Antibody recognition of a Rokubacteria phosphatase domain

A phenylalanine, flanked by an aspartate and a second phenylalanine, marked the site on this target, a phosphotyrosine protein phosphatase I domain-containing protein from unclassified Candidatus Rokubacteria. All structures and outcomes described here were computed, and none was measured.

The target, possibly a single domain of that protein: MKVLFVCTENVARSRAAETLFHELQGGSGRHEVRSVGTASHAARRITTRELAWADVIAVMEPRHLDAIRQHWPHHVEKVMVLEILDFFLPDEVELRAALEAKIRKLLERCDRRLTA

The starting antibody Fv: VH: EVQLQQPGPVLVKPGASVRMSCKASGYTFTNEYMNWVKQSHGKSLEWIGIISPSNGETKYNQKFKGKATLTVDTSSSTAYMELNSLTSEDSAVYYCTRADGEETDSNTMDYWGQGTSVTVSS VL: DVVLTQTPLSLPVNIGDQASISCKSTKSLLSSYGRNYLDWYLQKPGQSPQLLIYLASNRASGVPDRFSGSGSGTDFTLKISRVEAEDLGVYYCFQTRYLGTFGSGTKLEIK

This is the structural model for those sequences.
């Protein structure tokens, strides 16, 4: 499966999600993972190519889904919302704790859909 | 254009409660967090707390836990703050202000209401 | 608890002068992701506060380039290269790393 994580700036939340997903699958690479941001100054900016590449688009908040709906409405059916709010999670430990259960569920879903 | 509409001045008695509104327009209400800020006369600004309209989650400044309650009504695009057990110390201007989640992953407050003046009569 | 100390509390200037305002934090506002969670606001007389600078150094939309922010960790500075009459008011720093805290304010006023 090809998984794309999306937040605003691609500095903290989507980067942490990408790293955690990769670690939880054991580094095997059976699922490919990338991360992008919706902001104009994002470290890695969301593009048509990244959205087309993805089988699953995991966004942190509903506003990221709305951004995709506004510009790429045909990719909306691949989007899921994790509900990881930007509520004072400045450091990696707290952020990873907030993500862990949701990333484990996503990995389990991707494993069930794996076709080889 | 983004607008946050707050009611005009309110006079209340000590010991009562007040609930003030902040009606948002010009953006998708559920996409941006809402902050509340207190400004007492001749004093600095104090951050009260924040609410996410998408799921109702809140965080409060410790000083305002038990004093302020933040809620939203998504059907009317309106945020509310209730202050209870009012004293003269609660007399202030109260602002609602939007977090800029479209531009940053931070609590940067990009649009402000005009403020509601609350006066607690002795 | 985080305390933001602004200096000076009052800053008298002439139009055209450079102005510099300091904000010092009791805790580092630099996160493990390399961000400084400090914003600057201006409150003009009779108005609501308005955003000037976010994340230490980024100008908000519509803010003139005579405003600049700098600093990292615990020490931050707002600079106005040429003060204009419309710049008068009270400047506040605001940190968002540890919930929210405003500085005490700096009043910019004409000599």
């Amino acid at each position: 499966m090809k998984v794309l994580f999306v937040c605003t700036e691609n500095v903290a939340r989507s980067r942490a999600a990408e790293t955690l997903f990769h670690e939880l699958q054991g580094g095997s690479g059976r699922h490919e993972v990338r991360s992008v941001g919706t902001a104009s100054h994002a470290a890695r900016r969301i593009t048509t190519r990244e959205l087309a590449w993805a089988d699953v688009i995991a966004v942190m908040e509903p506003r990221h889904l709305d951004a995709i709906r506004q510009h790429w409405p045909h990719h909306v059916e691949k989007v899921m919302v994790l509900e990881i709010l930007d509520f004072f999670l400045p450091d990696e430990v707290e952020l990873r704790a907030a993500l862990e259960a949701k990333i484990r569920k996503l990995l389990e879903r991707c494993d069930r859909r794996l076709t080889a | 254009e983004v607008q946050l509409q707050q009611p005009g001045p309110v006079l209340v008695k000590p010991g009562a409660s007040v609930r003030m509104s902040c009606k948002a327009s010009g953006y998708t209400f559920t996409n941006e967090y809402m902050n509340w800020v207190k400004q007492s006369h001749g004093k600095s600004l104090e951050w009260i707390g924040i609410i996410s309209p998408s799921n109702g989650e809140t965080k409060y400044n410790q000083k305002f836990k038990g004093k302020a309650t933040l809620t939203v009504d998504t059907s009317s695009s309106t945020a509310y703050m209730e202050l209870n057990s009012l004293t003269s110390e609660d007399s202030a201007v109260y602002y609602c202000t939007r977090a800029d989640g479209e531009e940053t992953d931070s609590n940067t407050m990009d649009y402000w209401g005009q403020g509601t003046s609350v006066t607690v009569s002795s | 608890d985080v305390v933001l100390t602004q200096t000076p509390l009052s800053l008298p200037v002439n139009i055209g002068d450079q102005a510099s305002i300091s904000c010092k934090s009791t805790k580092s506002l630099l996160s493990s992701y390399g961000r400084n969670y400090l914003d600057w606001y201006l409150q003009k007389p009779g108005q609501s506060p308005q955003l000037l600078i976010y994340l230490a150094s980024n100008r908000a939309s519509g803010v003139p380039d005579r405003f600049s922010g700098s600093g990292s960790g615990t020490d931050f500075t707002l600079k106005i290269s040429r003060v204009e009459a419309e710049d008068l008011g009270v400047y506040y720093c605001f940190q968002t790393r540890y919930l929210g805290t405003f500085g005490s304010g700096t009043k910019l006023e004409i000599k």

Binder residues are marked VH or VL and numbered sequentially along each chain; unmarked residues are the target's. The starting design served as the initial lead.

1. VH N31Y replaced a CDR-H1 asparagine hydrogen-bonded to R63 and D66, while VL L99G removed a CDR-L3 leucine resting against F88. Introducing them decreased predicted affinity. The complex could not be modelled reliably, but tyrosine may have fitted the polar helix poorly, and glycine offered F88 no side chain.

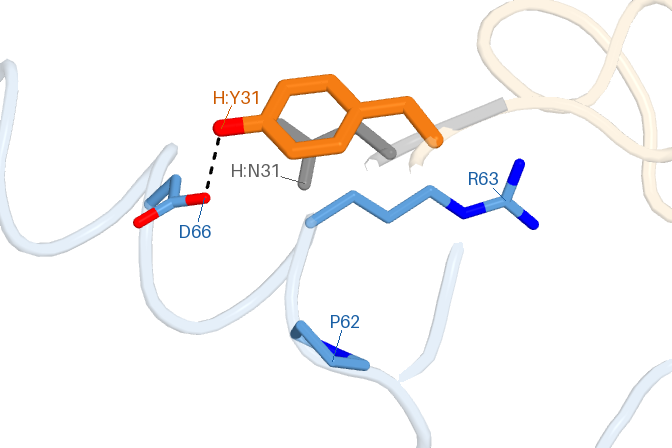
VH N31Y near P62, R63 and D66, with old side chains gray, new ones orange and target residues blue in all close-ups. Each close-up shows one of several predicted models, with close polar atoms joined by dashes; the discussion ignores those that don't recur across predictions.

2. VH Y33K replaced a tyrosine that lay against E61 and L85 through F87, hydrogen-bonding to E61 and the D86 backbone. VH K59I replaced a CDR-H2 lysine touching F87 and F88. The candidate was predicted to be far less able to bind. Its placement was uncertain; a flexible lysine probably could not reproduce the ring's broad contact.

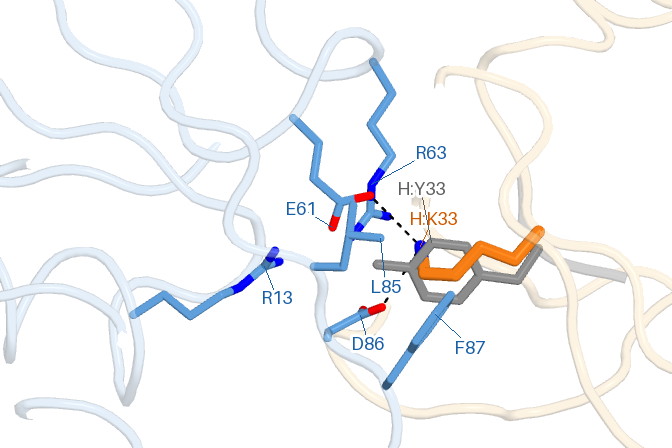
VH Y33K near E61, L85, D86 and F87.

3. In CDR-L1, VL S31E changed a serine beside P90, and VL R35S an arginine that touched V11 and formed a salt bridge with E9. With both in place, predicted affinity fell sharply. No dependable structure emerged, but losing a positive charge and adding a negative one plausibly suited this acidic surface badly.

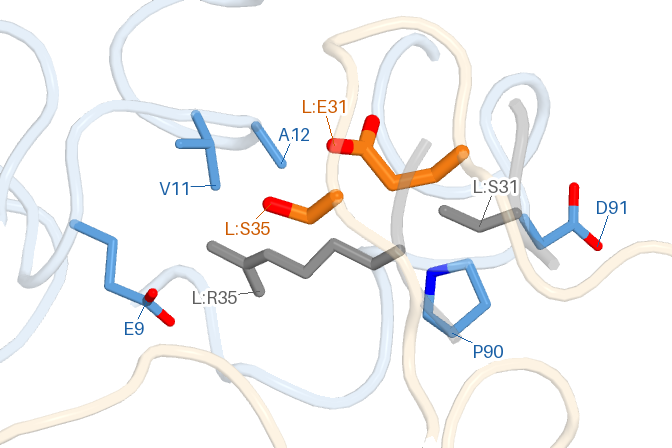
VL R35S and VL S31E near E9, V11, P90 and D91.

4. VH N107L altered a CDR-H3 contact with F88, and VL R97H replaced a CDR-L3 arginine that touched P90 and paired with D91. The prediction: a much worse binder. The geometry was unresolved, though histidine, shorter and mostly neutral, was unlikely to preserve the salt bridge.

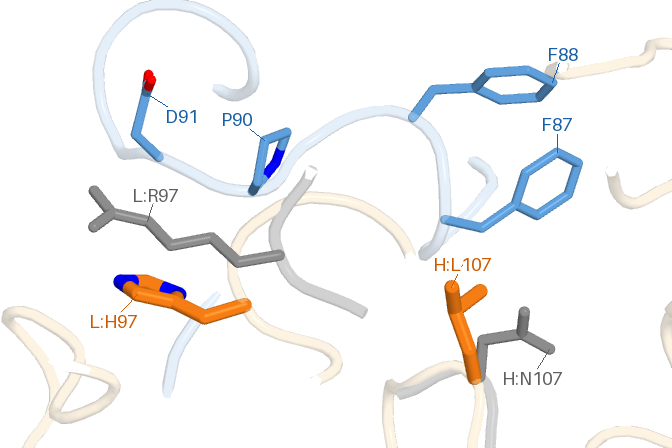
VL R97H and VH N107L near F88, P90 and D91.

5. VH E103Y and VH D105N removed two acids from CDR-H3. The glutamate's backbone had bonded to H41; the aspartate had bonded to T8 and E9 and paired with R13, but sat near the like charges of E9 and D86. This candidate performed better in the prediction and became the current lead. VH Y103 lay against E9 and H41, VH N105 bonded to D86 and L89 through backbone atoms, and VH T104 gained a bond to E9, while VH G101 and VH S106 lost theirs to T8 and D86. Relief of repulsion may have outweighed the lost salt bridge, although neither replacement was tested alone.

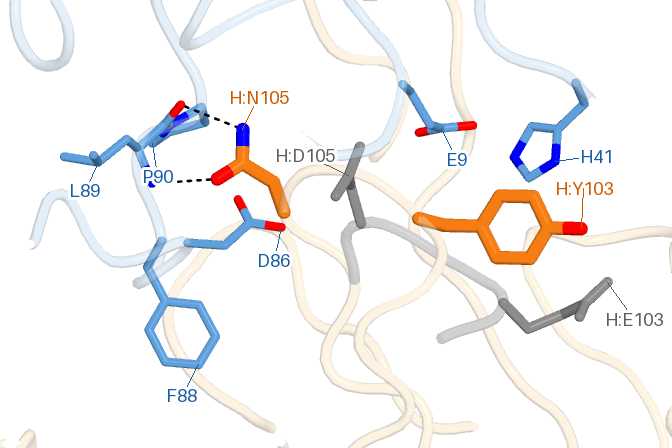
VH D105N and VH E103Y near E9, H41, D86 and L89, with the old binder laid onto the new pose.

6. VH E102I replaced a glutamate that only grazed T8, E9, A39 and H41, and VH Y103R replaced the ring against E9 and H41. The candidate was expected to bind far less tightly than the current lead. Its contacts could not be established; losing the ring or making the neighbouring position nonpolar could each have contributed.

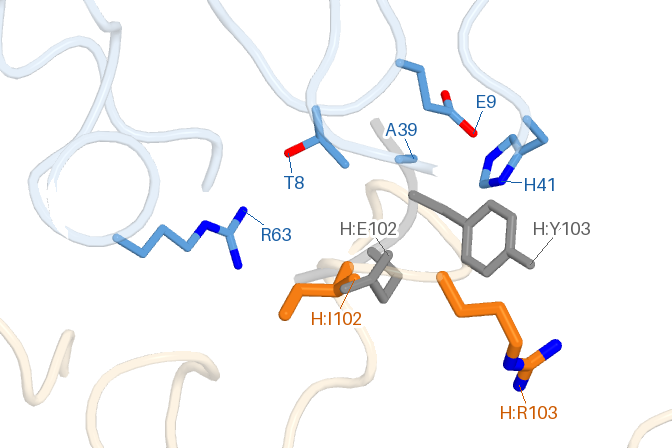
VH E102I and VH Y103R near T8, E9, A39 and H41.

7. VH E57W enlarged a CDR-H2 residue lying against L85 and F87, while VH N105M replaced the asparagine bonded to D86 and L89. Introducing them greatly decreased predicted affinity. No trustworthy arrangement was found, but tryptophan may have crowded the interface, and methionine lacked the amide's hydrogen-bonding groups.

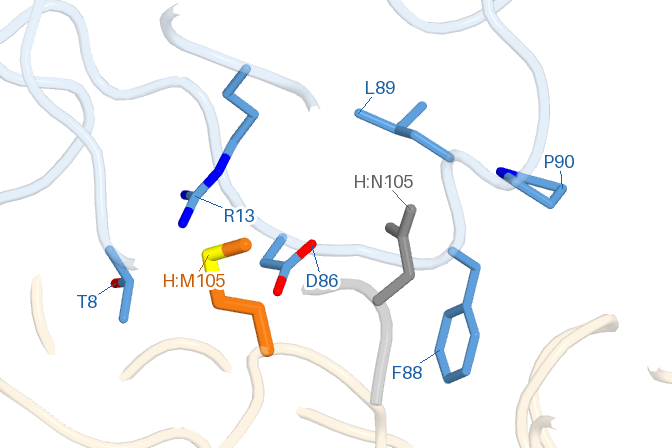
VH N105M near D86, F88 and L89, laid onto the earlier design's pose.

8. VH I50T shrank a CDR-H2 contact with F87, and VL Y33L replaced a CDR-L1 tyrosine that touched A12 and bonded to the L89 backbone. The candidate was predicted to be better able to bind, and became the current lead. VH T50 made no lasting contact, VL L33 met V11, and VH N105 bonded to the F88 backbone. Leucine suited the nonpolar valine, but contacts with F87, F88 and E9 were lost elsewhere, so the gain was not fully explained.

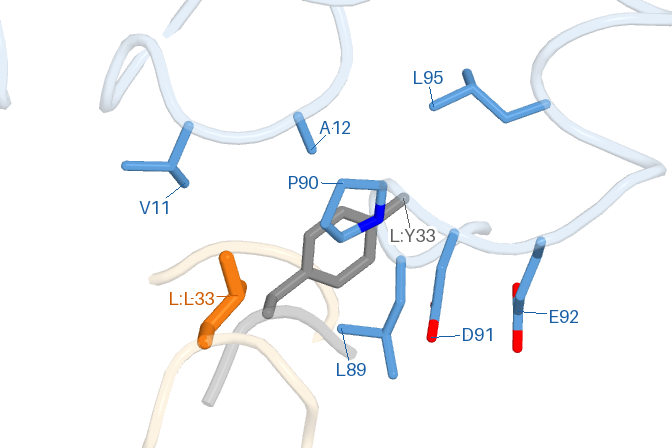
VL Y33L near V11, A12 and L89.

9. VH S52T added a methyl group to a CDR-H2 serine against L85, and VH Y103N removed the ring touching H41. With both in place, predicted affinity dropped steeply. The binding mode was indeterminate; branching may have crowded L85, while asparagine offered H41 less surface.

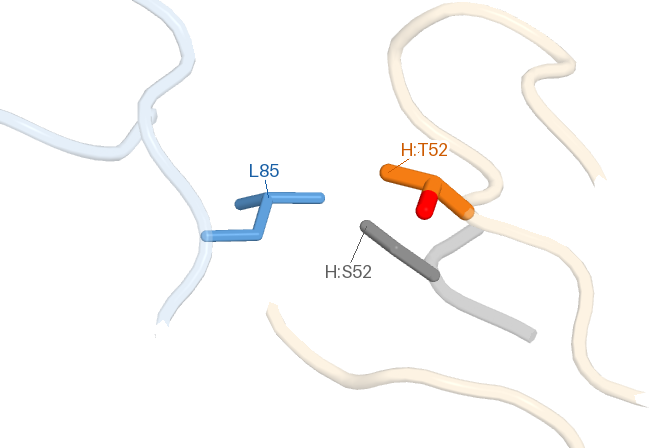
VH S52T beside L85.

10. VH N31H changed the asparagine contacting R63 and D66, and VH N105E the one bonded to D86 and F88. The computed result: a far worse binder. VH H31 kept both partners, whereas VH E105 lost its hydrogen bonds and sat near E9 and D86. Repulsion among these acids was the likelier cause.

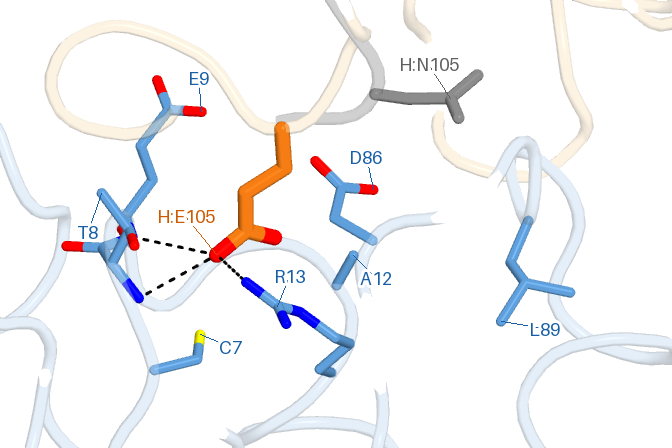
VH N105E near E9, R13 and D86.

11. VH S52T, at the L85 contact, was paired with VL S31A, at a serine that by then had no persistent partner. The candidate was modelled as performing far worse than the current lead. It could not be positioned with confidence. Suspicion fell on the threonine, shared with candidate 9, although the alanine might have disturbed its own loop.

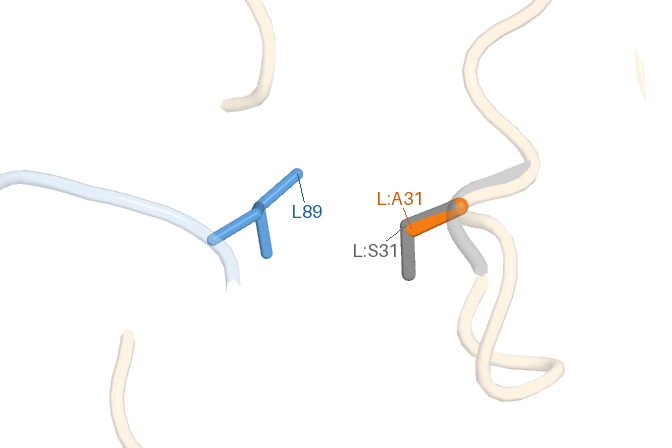
VL S31A near L89, laid onto the earlier design's pose.

12. VH Y103L replaced the ring against H41, and VH N105E the asparagine bonded to D86 and F88. The candidate was expected to bind much less tightly. The model settled on no clear orientation, but the result again fitted a penalty for negative charge near E9 and D86.

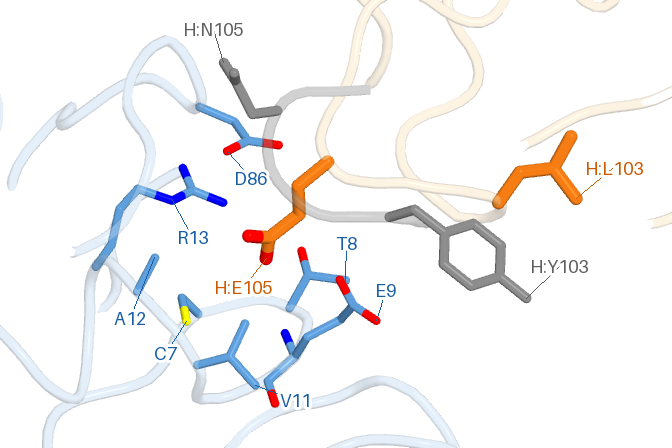
VH N105E and VH Y103L near E9, R13 and D86, laid onto the earlier design's pose.

13. VH Y33F removed the hydroxyl from the tyrosine bonded to E61 and the D86 backbone, while VH E57Y put a ring at a contact with L85. Introducing them markedly decreased predicted affinity. The interface remained undefined. Either lost hydrogen bonds or added bulk could have been responsible, echoing candidates 2 and 7 respectively.

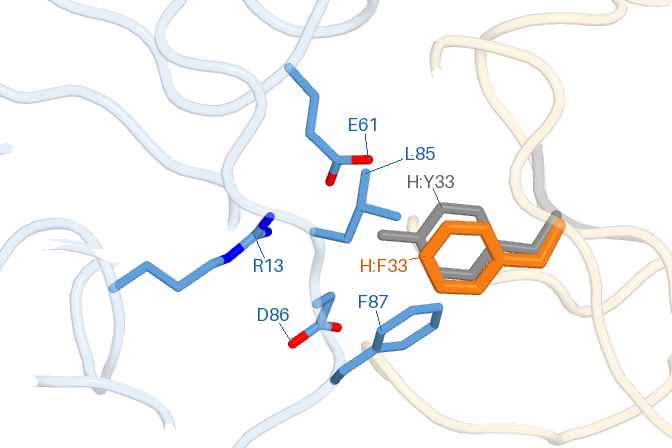
VH Y33F near E61, L85, D86 and F87, laid onto the earlier design's pose.

14. VH S52L enlarged the serine against L85, and VL L33M replaced the leucine against V11. The candidate was predicted to be far less able to bind. No reliable complex was obtained. Crowding at L85 would fit both threonine results, though methionine may also have matched V11 less well.

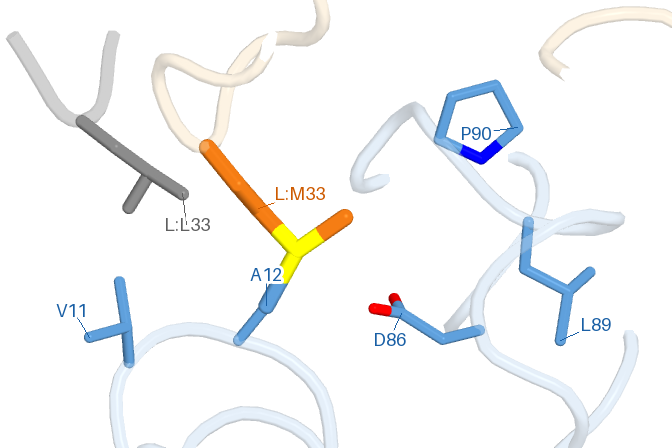
VL L33M near V11 and A12.

Candidate 8, carrying VH I50T, VH E103Y, VH D105N and VL Y33L, was the best design. It was predicted to bind far better than the start, with an interface modelled at moderate confidence.

Its sequence: VH: EVQLQQPGPVLVKPGASVRMSCKASGYTFTNEYMNWVKQSHGKSLEWIGTISPSNGETKYNQKFKGKATLTVDTSSSTAYMELNSLTSEDSAVYYCTRADGEYTNSNTMDYWGQGTSVTVSS VL: DVVLTQTPLSLPVNIGDQASISCKSTKSLLSSLGRNYLDWYLQKPGQSPQLLIYLASNRASGVPDRFSGSGSGTDFTLKISRVEAEDLGVYYCFQTRYLGTFGSGTKLEIK

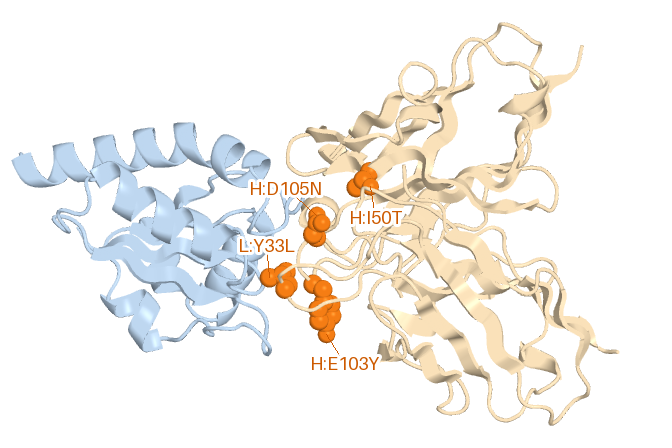
The final complex, with the target pale blue, the binder pale orange and side chains that differ from the start as orange spheres.

Because replacements came in pairs, individual preferences remained inferences. The predictions favored a tyrosine at VH 33, spanning E61 and L85 through F87; a neutral amide at VH 105, beside D86 and F88; a tyrosine at VH 103 against H41; and a leucine at VL 33 against V11, accompanied by threonine at VH 50. The best model also paired VL R35 with E9, VH E32 and VH E102 with R63, and VH N31 with D66. The predictions disfavored acids near E9 and D86, anything larger than serine at VH 52, aromatic bulk at VH 57, and removal of the VL arginines facing the target's acidic loops.